The starting design is a 75-residue minibinder that sets two helices and a short strand against its target, an Asp23/Gls24 family envelope stress response protein from Eubacteriales.

Target sequence: MGGSKMSATIQNEMGKIVYSDDYIATIVGCAATECYGVVGMAVAKASDGLWNAIKKENLKKGVRISVDESHRLKIDLNVVVEYGISIYAAASSIIETIRYKVESATGLSVKEVNIIVSGIRVQD

Starting binder: PSEELRRLIRQLFDDPKDQQIIIRMAENVLDQLKGEDRAYALSRMLNAKTAKDMIRTIEEIMERFGVIAIVKITN

Structure prediction before any mutation:
């Protein structure tokens, strides 16, 4: 166990709730795949060579969560989008959906959501 | 990245915001390549005739050279 990692935490009248990165990442991954124009999540590492759609049971692998001192979230996700739609509009819609779903599920504040477009699928 | 490539992408894609994303994608892929590999990739992109050709070319280059485009969009 190397260094410390800040956990997403909310404190209220009922007490303290700690959210794992895996839990938040799962919410994010599921929400993203439900957005119009998203073909799937992608592998975040270039060391594997090619991007591949992540299977549904592993959607969190395309998501990275960071937490600041104020317990605000920075969310990065890798997606493959469908050609033929506005990529910018799709990314904006994904950002809004993820912010809403994460904040609604957890009560945490989302500072920023970054969409990393790792591929564009063109149908034959 | 050449101004020729940016001009071509602006001609092939209608939405200015999509143009910027595709330009950044193409440039990011090219920046991961060096020497003859970069020259080959750039030549292939400049020969694209349609938006679909451009996208397929970028993906074929990523597959051929084992690179992944990194284009970050923030709101």
């Amino acid at each position: 166990m190397g260094g410390s990692k800040m956990s997403a935490t909310i404190q209220n009248e009922m007490g303290k709730i700690v959210y794992s990165d895996d839990y938040i990442a799962t919410i994010v991954g599921c929400a993203a795949t439900e957005c119009y124009g998203v073909v799937g999540m992608a592998v975040a590492k270039a060391s594997d060579g090619l991007w591949n759609a992540i299977k549904k049971e592993n959607l969190k692998k395309g998501v990275r969560i960071s937490v600041d001192e104020s317990h605000r979230l920075k969310i990065d996700l890798n997606v493959v989008v469908e050609y033929g739609i506005s990529i910018y509009a799709a990314a904006s819609s994904i950002i809004e959906t993820i912010r809403y779903k994460v904040e609604s599920a957890t009560g945490l504040s989302v500072k920023e959501v970054n969409i990393i477009v790792s591929g564009i699928r063109v149908q034959d | 990245p050449s101004e020729e490539l940016r001009r071509l992408i602006r001609q092939l894609f209608d939405d200015p915001k999509d143009q910027q994303i595709i330009i950044r994608m193409a440039e990011n892929v090219l920046d991961q390549l060096k020497g003859e590999d970069r020259a080959y990739a750039l030549s292939r992109m400049l020969n694209a005739k349609t938006a679909k050709d451009m996208i397929r070319t970028i993906e074929e280059i990523m597959e051929r050279f084992g690179v992944i485009a990194i284009v970050k969009i923030t709101n």

The binder's strand pairs with a target strand, Val71 and Ile73 making backbone hydrogen bonds to target Val117 and Ile115. On binder helix 2, Lys17, Asp18 and Ile21 meet the target's Ser86, Ile87 and Tyr88. Helix 4 covers target Tyr83, Ile120 and Val122, and its Arg56 forms a salt bridge with target Asp124.

Every verdict on binding here is computed from predicted structures, with nothing measured. Below, residues belong to the binder unless marked as the target's.

## A51L+V71I

Problem: Which is predicted to bind more tightly, A51L+V71I or the starting design?

Solution: The starting design. There, Ala51 on helix 4 rests against target Tyr83 and Val71 pairs with target Val117. Both mutations add bulk that might crowd the interface, but the variant cannot be placed reliably, so the cause is uncertain.

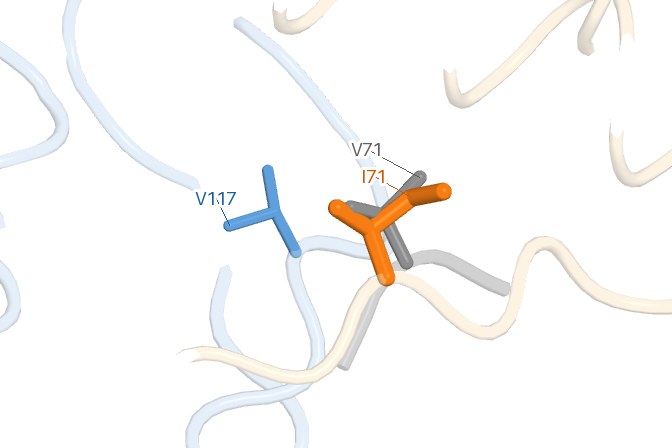
V71I beside target Val117, with the old side chain gray, the new one orange and the target blue. These views use one predicted model apiece and draw its polar contacts as dashes; some don't hold up in repeat predictions, and the text doesn't count them.

## K52V+I73W

Problem: Will K52V+I73W let the binder engage the target more strongly?

Solution: No, predicted binding is far weaker. Before the change, Lys52 lies across target Tyr83 and Val122, while Ile73 fits against target Tyr88 and Ala91. Afterward, no convincing binding arrangement emerges. Valine may lack the reach, or tryptophan may overfill its site.

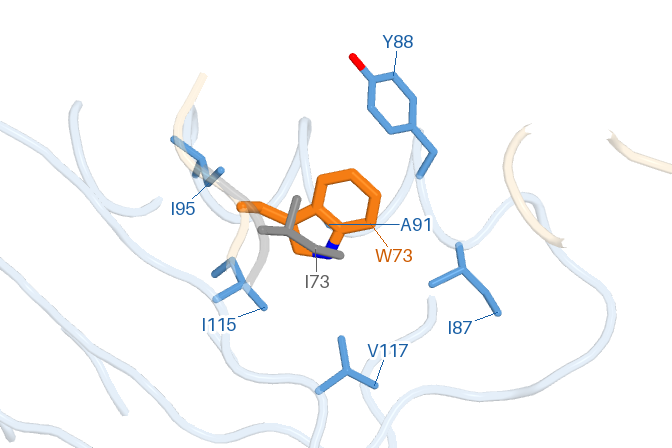
I73W among target Ile87, Tyr88, Ala91, Ile95, Ile115 and Val117.

## V71L+T74L

Problem: Does V71L+T74L compromise binding relative to the starting design?

Solution: Yes, predicted binding suffers, and the variant's position on the target is uncertain. Thr74, just past the strand, hydrogen-bonds to target Asn114. Leucine removes its hydroxyl, while the other leucine reshapes a residue in the paired strand. Either could be responsible.

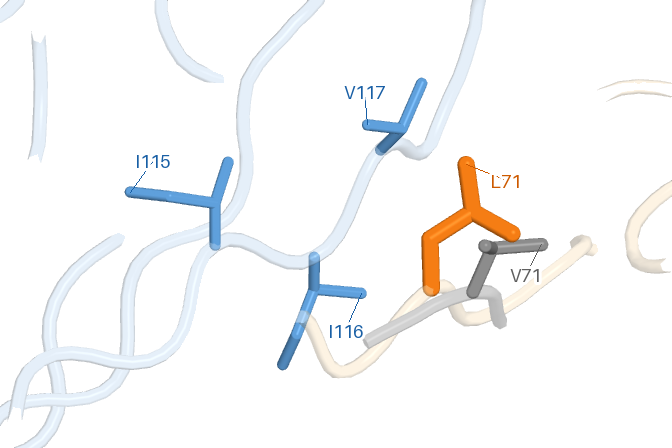
V71L laid onto the earlier design's pose, near target Ile115, Ile116 and Val117.

## K17R+I68L

Problem: Compare K17R+I68L with the starting design: which binds more tightly in the model?

Solution: The variant, which becomes the best design so far. Arg17 still leans on target Tyr88, and loop residue 68 still meets target Leu50. Meanwhile, Ala51 eases off target Tyr83 and Glu59 loses its hydrogen bond to target Ile120. These contacts don't explain the gain, though arginine's flat guanidinium group can suit an aromatic neighbor.

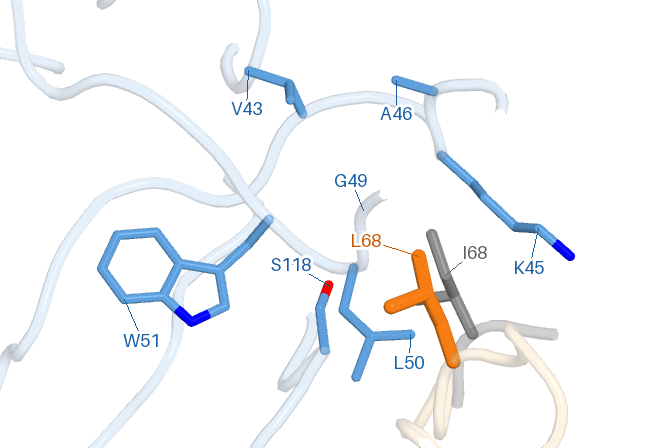
I68L with nearby target residues, including Gly49, Leu50 and Trp51.

## R17V+D18M

Problem: Will R17V+D18M strengthen the binder's hold?

Solution: No, it is expected to be much weaker, with no dependable placement on the target. Asp18 hydrogen-bonds to target Ser86 and the backbone of target Ile87 and Tyr88, where a helix begins. A carboxylate suits the exposed amides at such a site, and methionine cannot replace it. Valine may also give up Arg17's contact with target Tyr88.

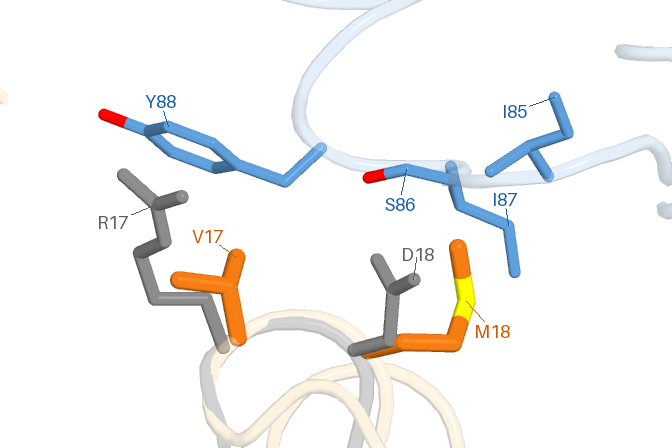
R17V+D18M superimposed on the earlier design's pose, facing target Ser86, Ile87 and Tyr88.

## A51L+F65L

Problem: Does A51L+F65L weaken binding relative to the best design so far?

Solution: Yes, according to the prediction. Leu51 presses against target Tyr83, which alanine only grazes, but Ile22 loses contact with target Ile87. Position 65, also on helix 4, has no lasting target contact in either form. The added bulk may shift the binder, or losing phenylalanine may disturb its fold.

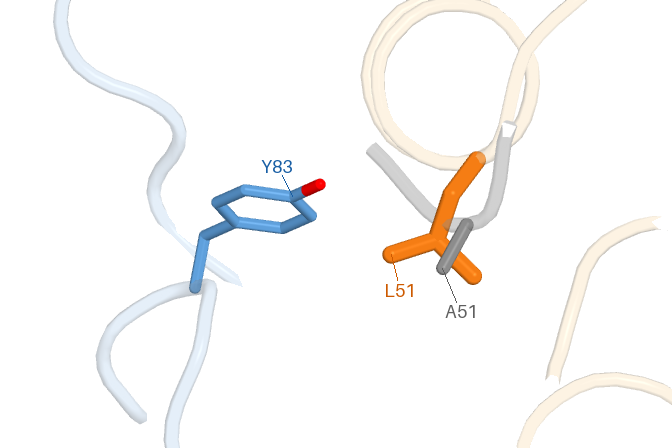
A51L next to target Tyr83.

## E59M

Problem: Which should bind more tightly, E59M or the best design so far?

Solution: E59M is predicted to, and it is carried forward. Glu59 on helix 4 only skims target Ile120, Arg121 and Val122. Methionine settles onto target Gly119 and Ile120, and Ile70 gains contact with target Ile116. A flexible nonpolar chain seems to suit this patch better than a loosely engaged charge.

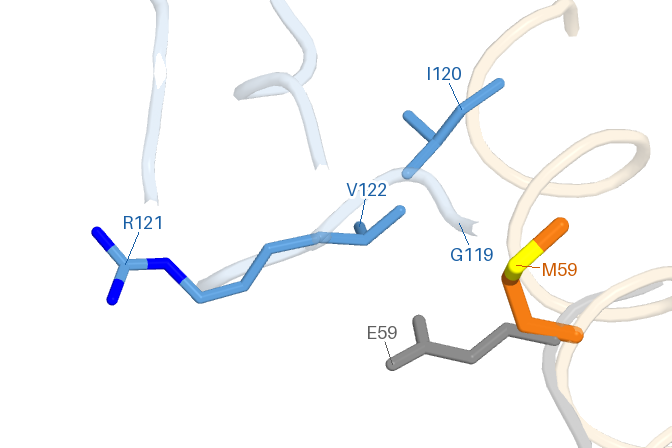
E59M alongside target Gly119, Ile120, Arg121 and Val122.

## D15P+V71I

Problem: Will D15P+V71I make the binder engage more strongly?

Solution: No, less strongly in the model. Pro15 gives up the loop's faint contact with target Ser86, while Ile71 keeps the backbone pairing with target Val117. Met25 now reaches that valine too, but Lys52 loses a hydrogen bond to target Gln123 and Ile70 leaves target Ile116. A stiffer loop or bulkier strand may alter the fit.

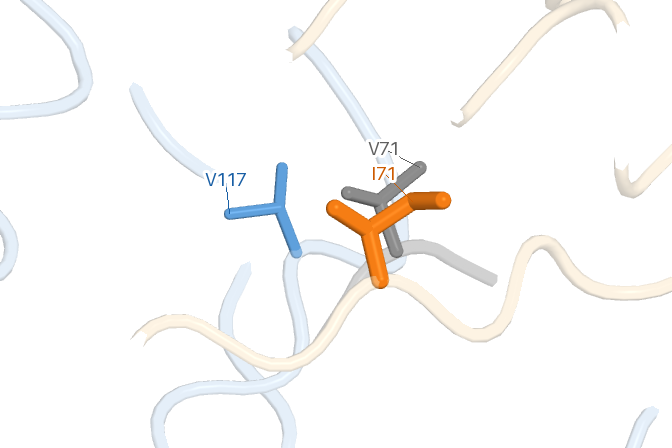
V71I opposite target Val117.

## I55R+I70F

Problem: Does I55R+I70F compromise binding?

Solution: Yes, the predicted loss is large, and no trustworthy complex emerges. Ile55 sits among target Tyr83, Ile120 and Val122, a greasy patch probably ill suited to arginine's charge. Phenylalanine also enlarges loop residue 70 where it meets target Ala44 and Ile116, so the blame cannot be assigned.

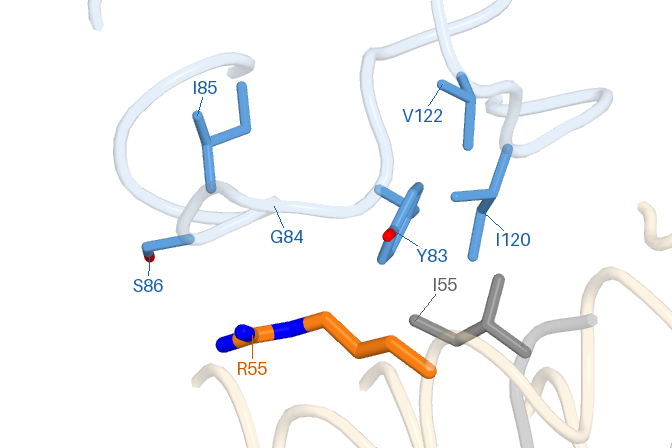
I55R with surrounding target residues, including Tyr83, Ile120 and Val122.

## I21V+V67N

Problem: Between I21V+V67N and the best design so far, which has the tighter predicted binding?

Solution: The best design so far. Ile21 spans target Ile87 and Tyr88, whereas the shorter valine reaches only the isoleucine. In the loop, Asn67 loses Val67's glancing contact with target Gly49. Reduced nonpolar contact is a plausible cause.

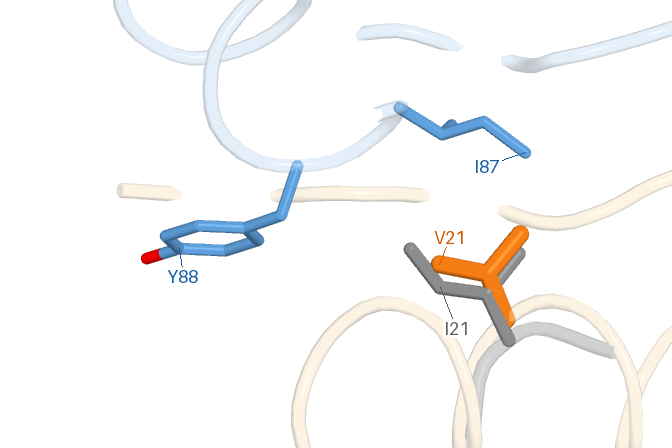
I21V facing target Ile87 and Tyr88.

## A69I+I70G

Problem: Will A69I+I70G let the binder grip more firmly?

Solution: Yes, computed binding improves, and both mutations stay. Ile69, like alanine, only brushes target Val117 and Ser118. Gly70 gives up Ile70's packing against target Ala44 and Ile116, while Met25 gains contact with target Val117. The local contacts don't account for the improvement; perhaps glycine lets the loop relax as it enters the strand.

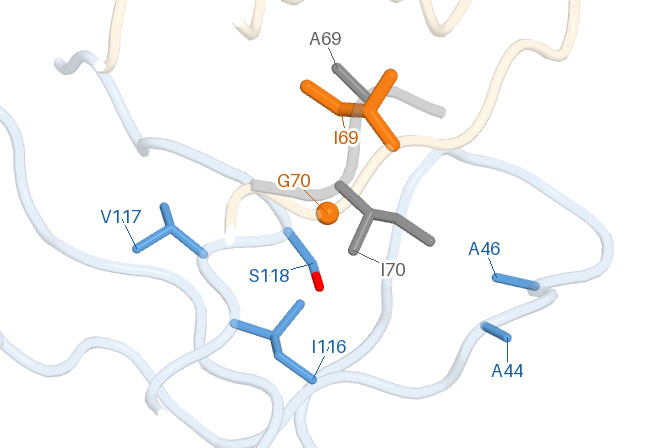
A69I+I70G near target Ala44, Ile116, Val117 and Ser118.

## T74S

Problem: Does T74S cost any binding strength?

Solution: No, it is predicted to roughly match the best design so far, which keeps Thr74. Serine preserves the hydrogen bond to target Asn114, suggesting that threonine's extra methyl group contributes little.

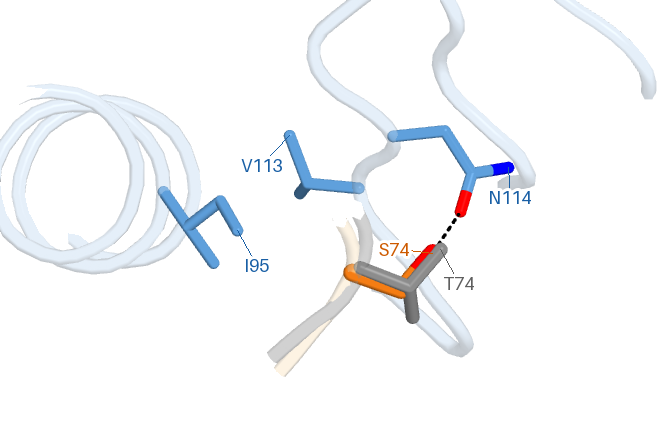
T74S with target Ile95, Val113 and Asn114.

## I55V+M62K

Problem: Compare I55V+M62K with the best design so far: which is expected to bind more tightly?

Solution: The variant, so both helix 4 mutations are adopted. Val55 retains contact with target Tyr83, Ile120 and Val122. Lys62 trades methionine's packing against target Leu50 for a light touch on target Ser47 and Ser118. Elsewhere, Arg56 gains target Val122 and Lys72 gains target Ile116, while Leu68 leaves target Ala44. Either mutation could be helping the binder seat better.

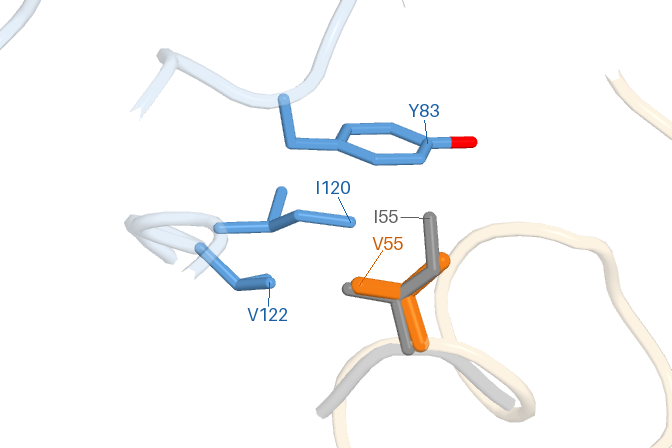
I55V amid target Tyr83, Ile120 and Val122.

## A51V+K72D

Problem: Will A51V+K72D strengthen the interaction?

Solution: No, modelled binding falls sharply. Val51 makes fuller contact with target Tyr83, but Arg56 leaves target Val122. On the strand, Lys72 lies along target Asn114 and Ile116, and aspartate keeps only the first. Although Lys72 is near the like-charged target Lys74 in the starting design, its long side chain may matter more than any repulsion. Bulk at position 51 could also contribute.

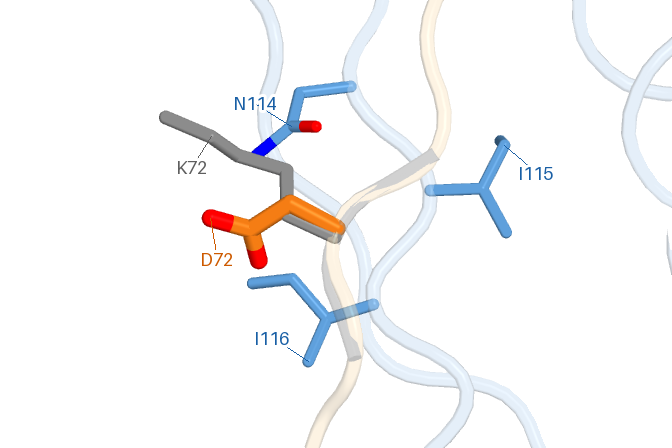
K72D across from target Asn114, Ile115 and Ile116.

## A51S

Problem: Does A51S compromise binding relative to the best design so far?

Solution: No, the two are about level in the prediction, and Ala51 stays. Serine turns a marginal contact with target Tyr83 into a hydrogen bond, which may only repay the cost of shedding water.

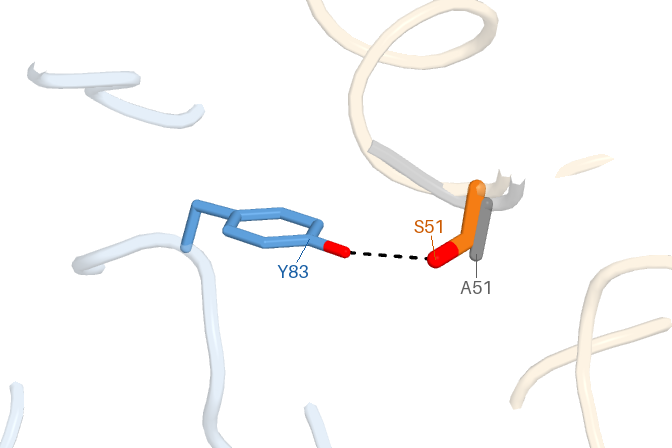
A51S beside target Tyr83.

## A51S+D53E

Problem: Which is predicted to bind more tightly, A51S+D53E or the best design so far?

Solution: Neither; they look equivalent, and the pair is not kept. Ser51 again hydrogen-bonds to target Tyr83. Nearby on helix 4, position 53 keeps its charge and makes no consistent target contact before or after.

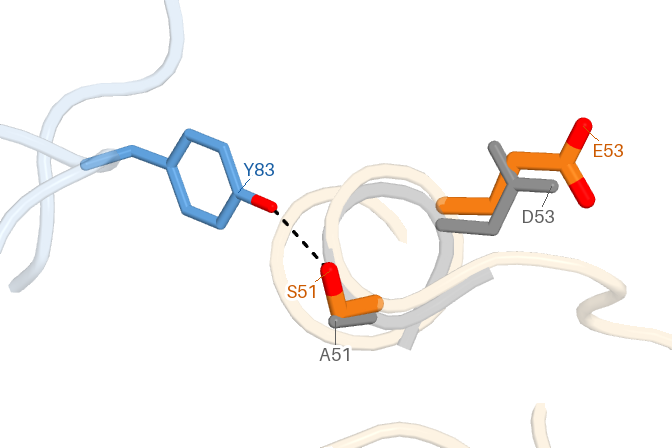
A51S+D53E with target Tyr83.

## What this target wants from a binder

The best design overall is the I55V+M62K variant, which also carries K17R+E59M+I68L+A69I+I70G. It is predicted to bind far better than the start, with a confidently modelled interface.

Final binder: PSEELRRLIRQLFDDPRDQQIIIRMAENVLDQLKGEDRAYALSRMLNAKTAKDMVRTIMEIKERFGVLIGVKITN

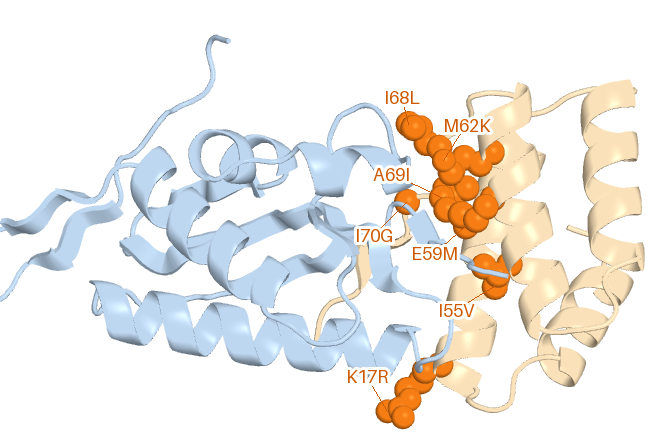
The whole final complex, with the target pale blue, the binder pale orange and side chains that differ from the start as orange spheres.

The predictions favor a strand that pairs with target Val117 and Ile115 through Val71 and Ile73, with a long side chain at 72 and a small hydroxyl-bearing one at 74. On helix 2, they favor Asp18 capping the target helix, with Arg17 and Ile21 against target Tyr88 and nonpolar Met25 against target Val117 and Ile120. On helix 4, they favor compact, nonpolar Val55 and flexible Met59 around target Ile120, flanked by Lys52 over target Tyr83 and Arg56 paired with target Asp124.

Variants that enlarge 71 or 73, put a bigger nonpolar group at 51, charge 55, replace Asp18, or shorten 17, 21, 52 or 72 all have weaker predicted binding. These are the changes to avoid, though each comes paired with another mutation, so its individual cost remains an inference.